# Fitting a nanobody to a DUF4760 domain-containing protein

A protein surface that mixes charged and greasy side chains poses a double problem: a binder must cover the nonpolar patches without burying charges that lack a partner. The largely helical site considered here, on a DUF4760 domain-containing protein from Actinomycetes, is such a surface. All structures and outcomes below were computed, and none was measured in an experiment.

Target sequence: MEFRGHLTTVVAGIGEEPSERVGIEALSPKYRDSVYTVCYFFDYLGVLLAFGMIEKDVIVSALGTHIMRVWYLLQPYIVAERVYRERVCPVDAPAGFLVYFEYLVVLVRKSGGRNASEVIVRRLGIPHLDTPAATGATRA

Starting nanobody: QVQLQESGGGLVQPGGSLRLSCAASGTSFRDGTKGWYRQAPGKERELVASIYIDDGTRYAESVEGRFTISRDNVKNTLYLQMNSLKPEDTAMYYCRDWLSGSWGQGTQVTVSS

Computed backbone of the complex, before any changes:
Amino acid sequence: MEFRGHLTTVVAGIGEEPSERVGIEALSPKYRDSVYTVCYFFDYLGVLLAFGMIEKDVIVSALGTHIMRVWYLLQPYIVAERVYRERVCPVDAPAGFLVYFEYLVVLVRKSGGRNASEVIVRRLGIPHLDTPAATGATRA
Amino acid sequence: QVQLQESGGGLVQPGGSLRLSCAASGTSFRDGTKGWYRQAPGKERELVASIYIDDGTRYAESVEGRFTISRDNVKNTLYLQMNSLKPEDTAMYYCRDWLSGSWGQGTQVTVSS
């Protein structure tokens, strides 16, 4: 199943309860595979952002809404997995489960969810004018 | 680096209350998951309460209904309101910033007659 299919499964809603006893492994294979695939995709994206390999404005404009929605939909499962890991491997959580995904979410929140038009205007350097309308702006 | 400092611990009688504070400096403390942990002598450190990016909260079963975690984003401070304290709540209490992995130095809470 390609990434878009996993993302669709997550956005449609996980039909099973989170488990602090077993973590994400308690989910049926369909949901478990989609949760892991989507979570690790965004965690890796967070790593790239944290090490300066991609621009924050690119991430916010292209993926900001998906990052926020996916995080809030998956947070109960992420928290349950963190609880599970702290119980079974307390000394083995050197970076914490999905800490870079959470970092990504925090940075997107601080950006205020700016749309592509606002980012493009800022990048074009129009310092003498107020920001044009948020949508429908034409590239110069 | 995030630097964390707990305060508000002390000696209290059973049934009493305390409010712990955790002040942060460095980077923003108000974002991301925060938590309170405790460690009694000879025991492993355990999670007591968490507060998430959406202000949702979670508590250990042993403290649910008695403790309340909160934060003040203006003061950059995390709180733990502890009510109906019991001798088994005696421990060193630590705050943690999940995003940075930082811990405070701890504040002692002692519940004794």
């Amino acid at each position: 199943m390609e990434f878009r299919g996993h993302l669709t499964t997550v956005v449609a809603g996980i039909g099973e309860e989170p488990s602090e006893r077993v973590g994400i492994e308690a989910l049926s294979p369909k949901y478990r595979d989609s949760v892991y695939t989507v979570c690790y995709f965004f965690d890796y994206l967070g790593v790239l952002l944290a090490f300066g390999m991609i621009e924050k404005d690119v991430i916010v404009s292209a993926l900001g809404t998906h990052i926020m929605r996916v995080w809030y939909l998956l947070q109960p499962y992420i928290v349950a997995e963190r609880v599970y890991r702290e119980r079974v491997c307390p000394v083995d959580a050197p970076a914490g489960f999905l800490v870079y995904f959470e970092y990504l979410v925090v940075l997107v929140r601080k950006s205020g969810g700016r749309n592509a038009s606002e980012v493009i205007v800022r990048r074009l350097g129009i310092p003498h004018l107020d920001t044009p309308a948020a949508t429908g702006a034409t590239r110069a | 680096q995030v630097q964390l400092q707990e305060s508000g611990g002390g000696l209290v009688q059973p049934g009493g209350s305390l409010r712990l504070s955790c002040a942060a400096s460095g980077t923003s403390f108000r974002d991301g998951t925060k938590g309170w942990y405790r460690q009694a002598p000879g025991k492993e450190r355990e999670l007591v309460a968490s507060i998430y990016i959406d202000d949702g909260t979670r508590y250990a079963e042993s403290v649910e209904g008695r403790f309340t975690i909160s934060r003040d984003n203006v003061k950059n401070t995390l709180y733990l309101q502890m009510n109906s304290l019991k001798p088994e709540d005696t421990a060193m209490y630590y705050c943690r910033d999940w995003l940075s992995g930082s811990w405070g130095q701890g504040t002692q809470v002692t519940v004794s007659s």

Residues are numbered sequentially along each chain, not by an antibody scheme. Every edit was made to the nanobody and compared with the current lead. The first lead was the starting sequence, which had no reliably modelled position on the target.

## Design 1: G32L

Introducing G32L into the binder's CDR1 loop lowered its predicted affinity. Leucine added bulk where glycine had allowed backbone freedom, but neither version docked convincingly, so no contact explained the loss.

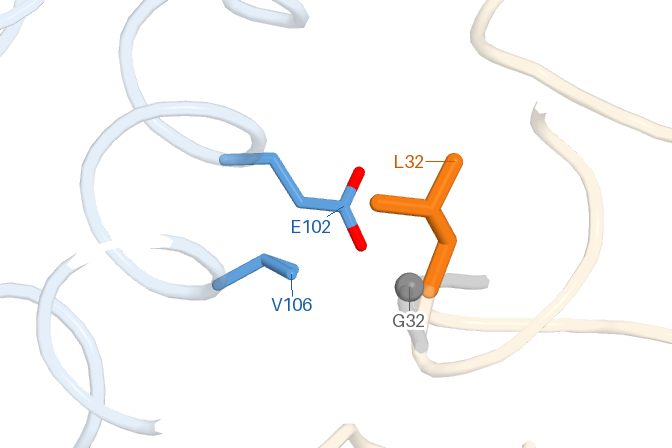
G32L near target Glu102 and Val106, with the old side chain gray, the new one orange and target residues blue. Only one of the repeated predictions is pictured each time, with dashes for its possible hydrogen bonds; the text follows the consensus of the predictions, so the two can differ.

## Design 2: G32A+Y52F

In the presence of G32A+Y52F, modelled binding appeared diminished. The pair added a methyl group in CDR1 and removed a hydroxyl in CDR2. Placement remained uncertain, and neither edit could be blamed individually.

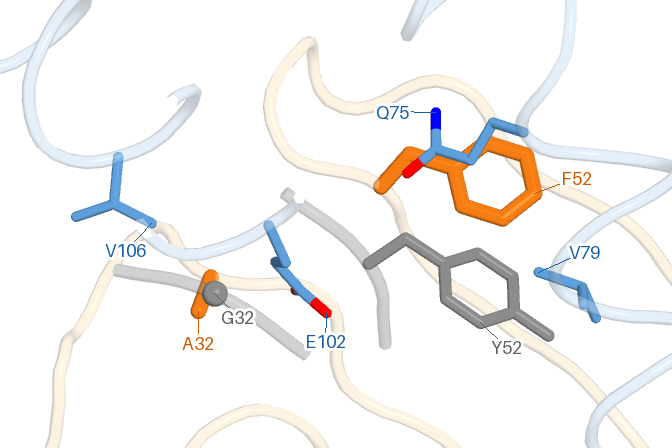
G32A+Y52F with target Gln75, Val79, Glu102 and Val106.

## Design 3: T33S

T33S, in CDR1, left predicted binding about the same. Serine kept threonine's hydroxyl and lacked only its methyl group. The binder still found no dependable orientation, and the current lead stayed.

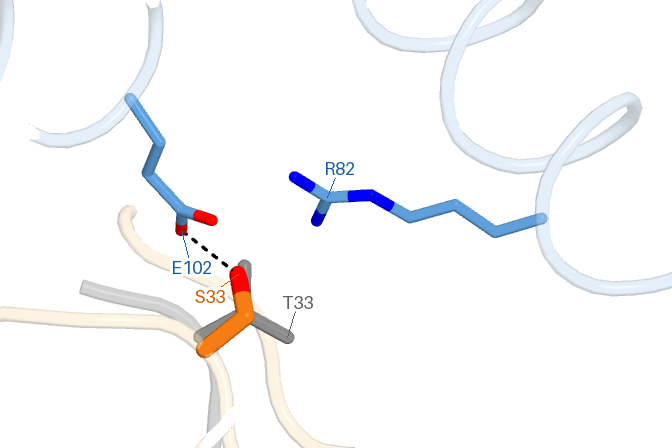
T33S with target Arg82 and Glu102.

## Design 4: T33R

Introducing T33R lowered the computed affinity. A long, positively charged side chain replaced a compact neutral one, without yielding a trustworthy complex from which to read the cause.

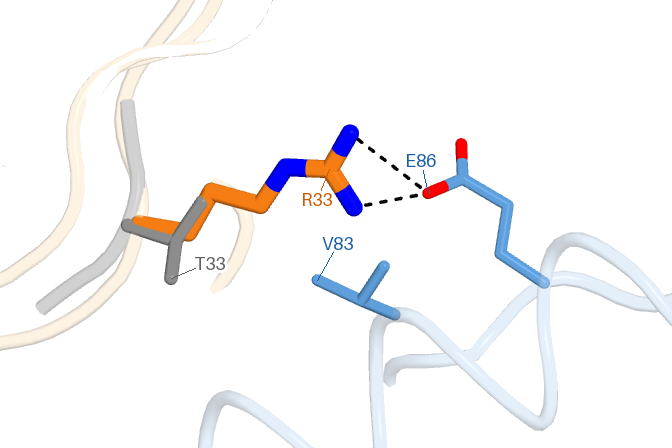
T33R with target Val83 and Glu86, the old binder laid onto the new pose.

## Design 5: D31F

With D31F in CDR1, predicted binding appeared diminished. An aromatic ring replaced a negative charge, but docking stayed too uncertain to show which mattered.

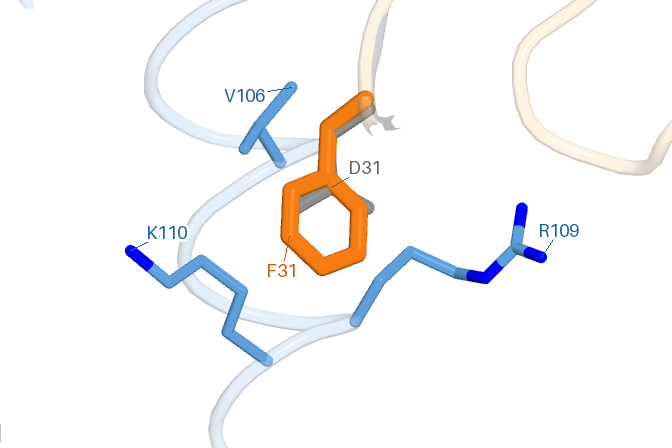
D31F with target Val106, Arg109 and Lys110.

## Design 6: D31F+S100T

The predicted effect of D31F+S100T was weaker binding. Adding a methyl group at CDR3 position 100 did not rescue the phenylalanine variant, and the interface remained undefined.

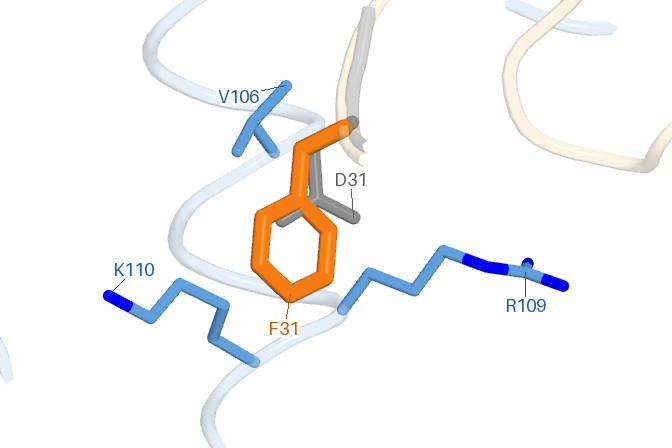
D31F, from D31F+S100T, with target Val106, Arg109 and Lys110.

## Design 7: D31F+W98K

Introducing D31F+W98K lowered the predicted affinity. The second edit traded a broad CDR3 ring for a flexible positive charge, again with no credible docking. Because D31F was unfavorable alone, this said little about lysine. The starting sequence remained the current lead.

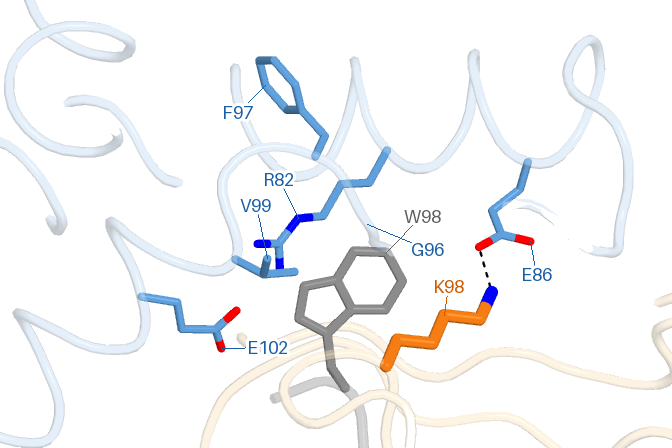
W98K with target Arg82, Glu86, Gly96, Phe97, Val99 and Glu102.

## Design 8: R30S+D54N

In the presence of R30S+D54N, modelled binding appeared enhanced, and the binder took up a defined position. Ser30 in CDR1 grazed target Val106, while Asn54 in CDR2 rested against target Tyr72.

Both edits removed a charge. Losing arginine may have eased the approach to target Arg109 and Lys110, and a neutral amide may have been easier than a carboxylate to bury beside a ring. Their contributions were not separated, and both were carried into the new lead.

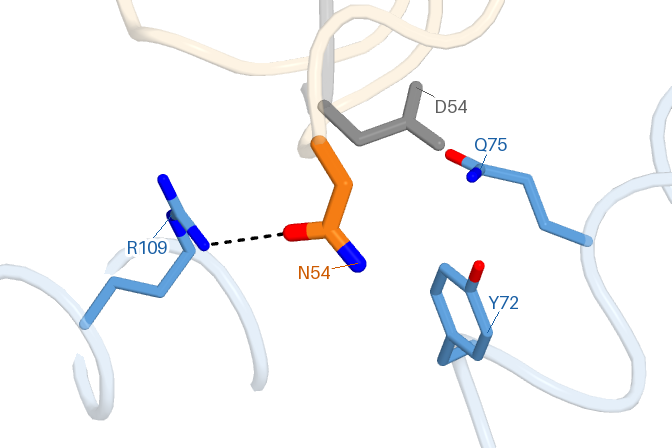
D54N with target Tyr72, Gln75 and Arg109.

## Design 9: T33V+W98R

The expected effect of T33V+W98R was much weaker binding. In the current lead, binder Thr33 hydrogen-bonded to target Glu102 through both backbone and side chain, and binder Trp98 lay against target Arg82. After the edits, the binder could no longer be placed reliably.

Valine had threonine's shape without its hydroxyl, and arginine brought a positive charge to a position beside another. Either could have accounted for the loss, and neither was kept.

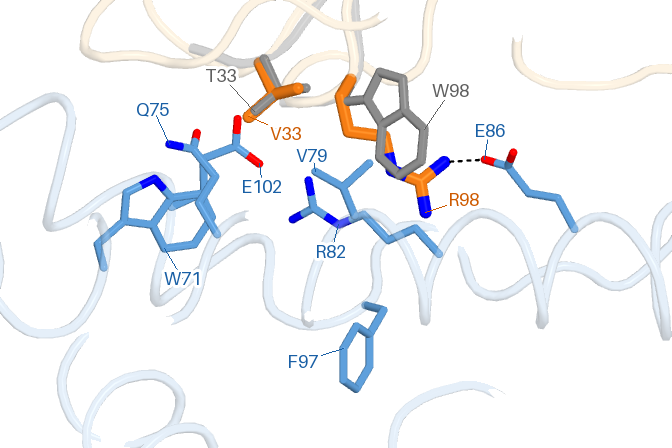
T33V+W98R with target Trp71, Gln75, Val79, Arg82, Glu86, Phe97 and Glu102.

## Design 10: I53P

Introducing I53P into CDR2 kept the predicted affinity roughly level. Ile53 had packed against target Trp71, Val105 and Arg109, with a backbone hydrogen bond to Gln75. Proline retained the packing on Trp71 and Val105, but its backbone bonded to Arg109 instead.

Elsewhere, binder Trp98 gained contact with target Gly96, and binder Leu47 left target Val83. The changes apparently balanced, suggesting that either nonpolar side chain could cover this patch. The current lead kept isoleucine.

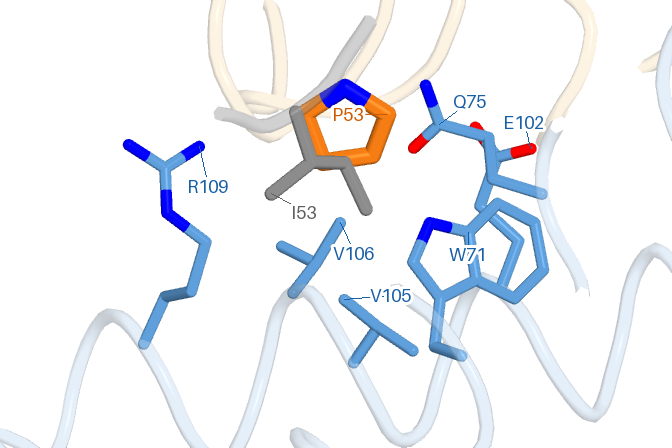
I53P with target Trp71, Gln75, Glu102, Val105, Val106 and Arg109.

## Design 11: Y52W+R96K

With Y52W+R96K, computed binding appeared enhanced. Binder Tyr52 had covered target Gln75 and Val79, and the larger tryptophan also reached Pro76. In CDR3, Arg96 had formed a salt bridge with target Glu86, which Lys96 only brushed.

The contacts made tryptophan look responsible, but a paired change could not establish that. Both edits entered the current lead.

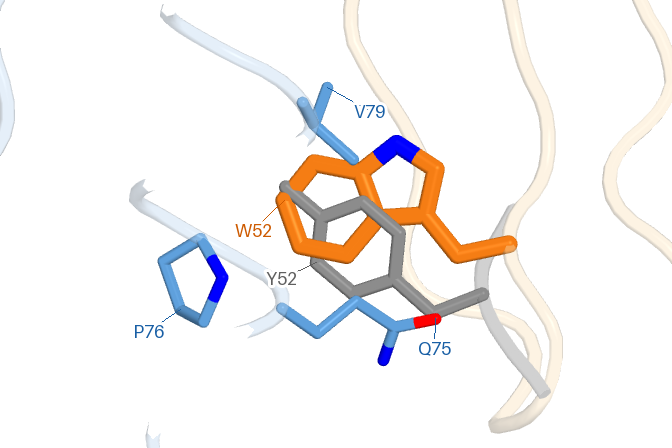
Y52W with target Gln75, Pro76 and Val79.

## Design 12: W52Y

The predicted effect of W52Y was much stronger binding. The restored tyrosine covered target Gln75, Pro76 and Val79 just as tryptophan had, while contacts shifted elsewhere. Binder Asp31 moved its salt bridge from target Arg109 to Lys110 and settled against Val106. Binder Arg58 switched from target Glu20 to Glu17, and binder Tyr37 stopped packing on target Glu86. The smaller ring perhaps let the whole interface seat better.

This design became the current lead. It differed from design 8 only by R96K, so the reversion isolated lysine as a predicted improvement. Lys96 now formed a salt bridge with target Glu86, but arginine had done so too, leaving its advantage unexplained by that contact alone.

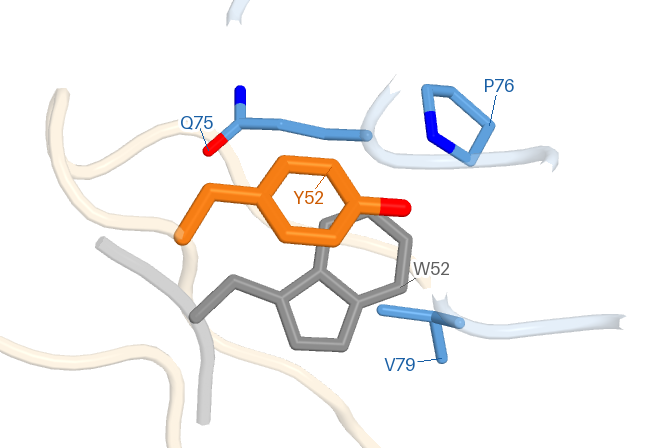
W52Y with target Gln75, Pro76 and Val79.

## Design 13: Y52L

Introducing Y52L sharply lowered the predicted affinity. Leucine stayed on target Gln75 but lost Pro76 and Val79. Binder Arg58 also lost its salt bridge to target Glu17, and binder Trp98 came off target Val79. A short, branched side chain evidently could not span this surface as a flat ring did, and tyrosine was retained.

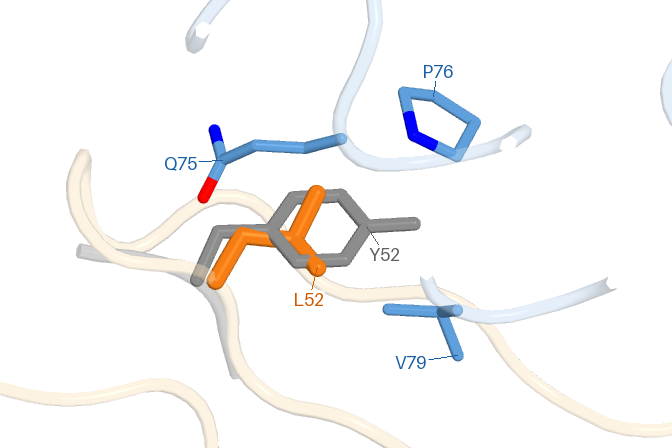
Y52L with target Gln75, Pro76 and Val79.

## Design 14: D31V+W98I

In the presence of D31V+W98I, modelled binding appeared greatly diminished, and no dependable docking remained. Binder Asp31 had packed on target Val106 and paired with Lys110. Binder Trp98 had covered target Val79 and Arg82 while hydrogen-bonding to Glu86.

Valine could not supply the charge, and isoleucine had neither the broad ring nor its hydrogen-bond donor. Both losses were plausible causes, and the current lead stood.

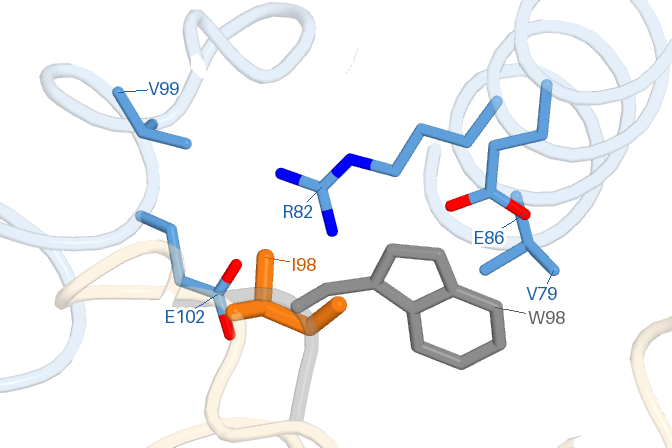
W98I with target Val79, Arg82, Glu86, Val99 and Glu102.

## Design 15: T33H+K96R

The computed effect of T33H+K96R was much weaker binding. His33 kept the backbone hydrogen bond to target Glu102, but its side chain bonded to Arg82 instead. Arg96 lost lysine's salt bridge and only skimmed target Glu86, Ala93 and Pro94.

The binder shifted as a whole. Its Asp31 left target Val106 and Lys110 for Arg109, its Arg58 gained target Glu20 and Val83, and its Glu44 left target Arg87. Reversing R96K probably contributed, although histidine's share was unknown. Neither edit was kept.

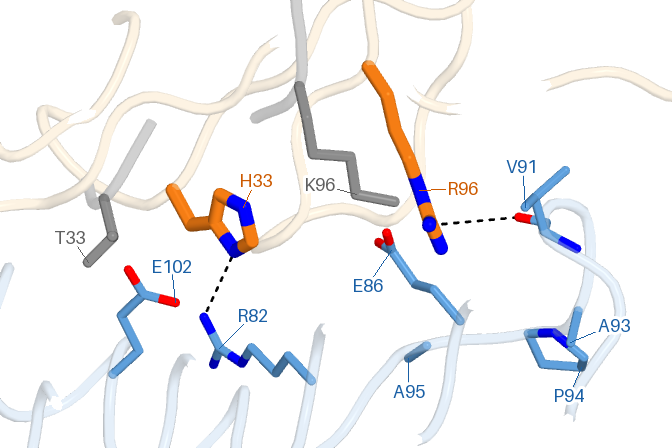
T33H+K96R with target Arg82, Glu86, Val91, Ala93, Pro94, Ala95 and Glu102.

## What this target asks of a binder

Design 12, carrying R30S+D54N+R96K, was the best overall. Its predicted binding far exceeded that of the start, although its interface was modelled with only moderate confidence.

Final sequence: QVQLQESGGGLVQPGGSLRLSCAASGTSFSDGTKGWYRQAPGKERELVASIYINDGTRYAESVEGRFTISRDNVKNTLYLQMNSLKPEDTAMYYCKDWLSGSWGQGTQVTVSS

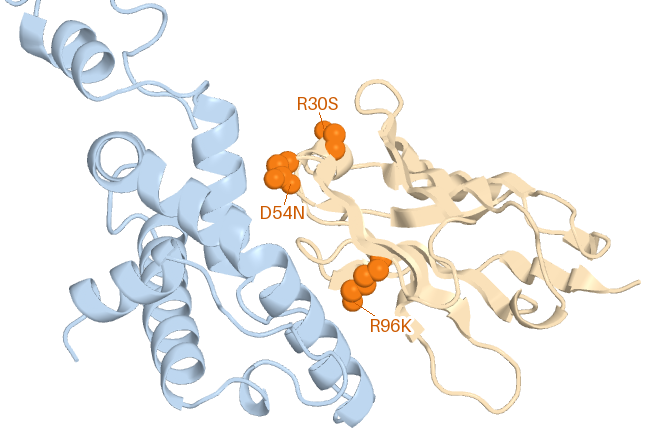
The whole final complex, target pale blue and binder pale orange, with side chains that differ from the start as orange spheres.

The predictions favored an aromatic residue at binder position 52 across target Gln75, Pro76 and Val79, with tyrosine well ahead of tryptophan and leucine. Position 53 accepted nonpolar isoleucine or proline against target Trp71 and Val105. Neutral Ser30 and Asn54 were favored as a pair, with Asn54 packing on target Tyr72 and hydrogen-bonding to Gln75.

Around this core, the preferred model matched the target's charges with polar partners: binder Asp31 for target Lys110, the hydroxyl of Thr33 for Glu102, Arg58 for Glu17, and lysine rather than arginine at position 96 for Glu86. Binder Trp98 combined packing on target Val79 and Arg82 with another hydrogen bond to Glu86, while binder Leu47 covered target Val83 and binder Leu99 lay against target Glu102 and Tyr103.

The predictions argued against nonpolar residues at position 31, bulky ones at 33, and replacing Trp98, although much of that evidence came from paired edits or poorly defined complexes. They favored extra contact only where it preserved the seating and charge pairing of the whole interface.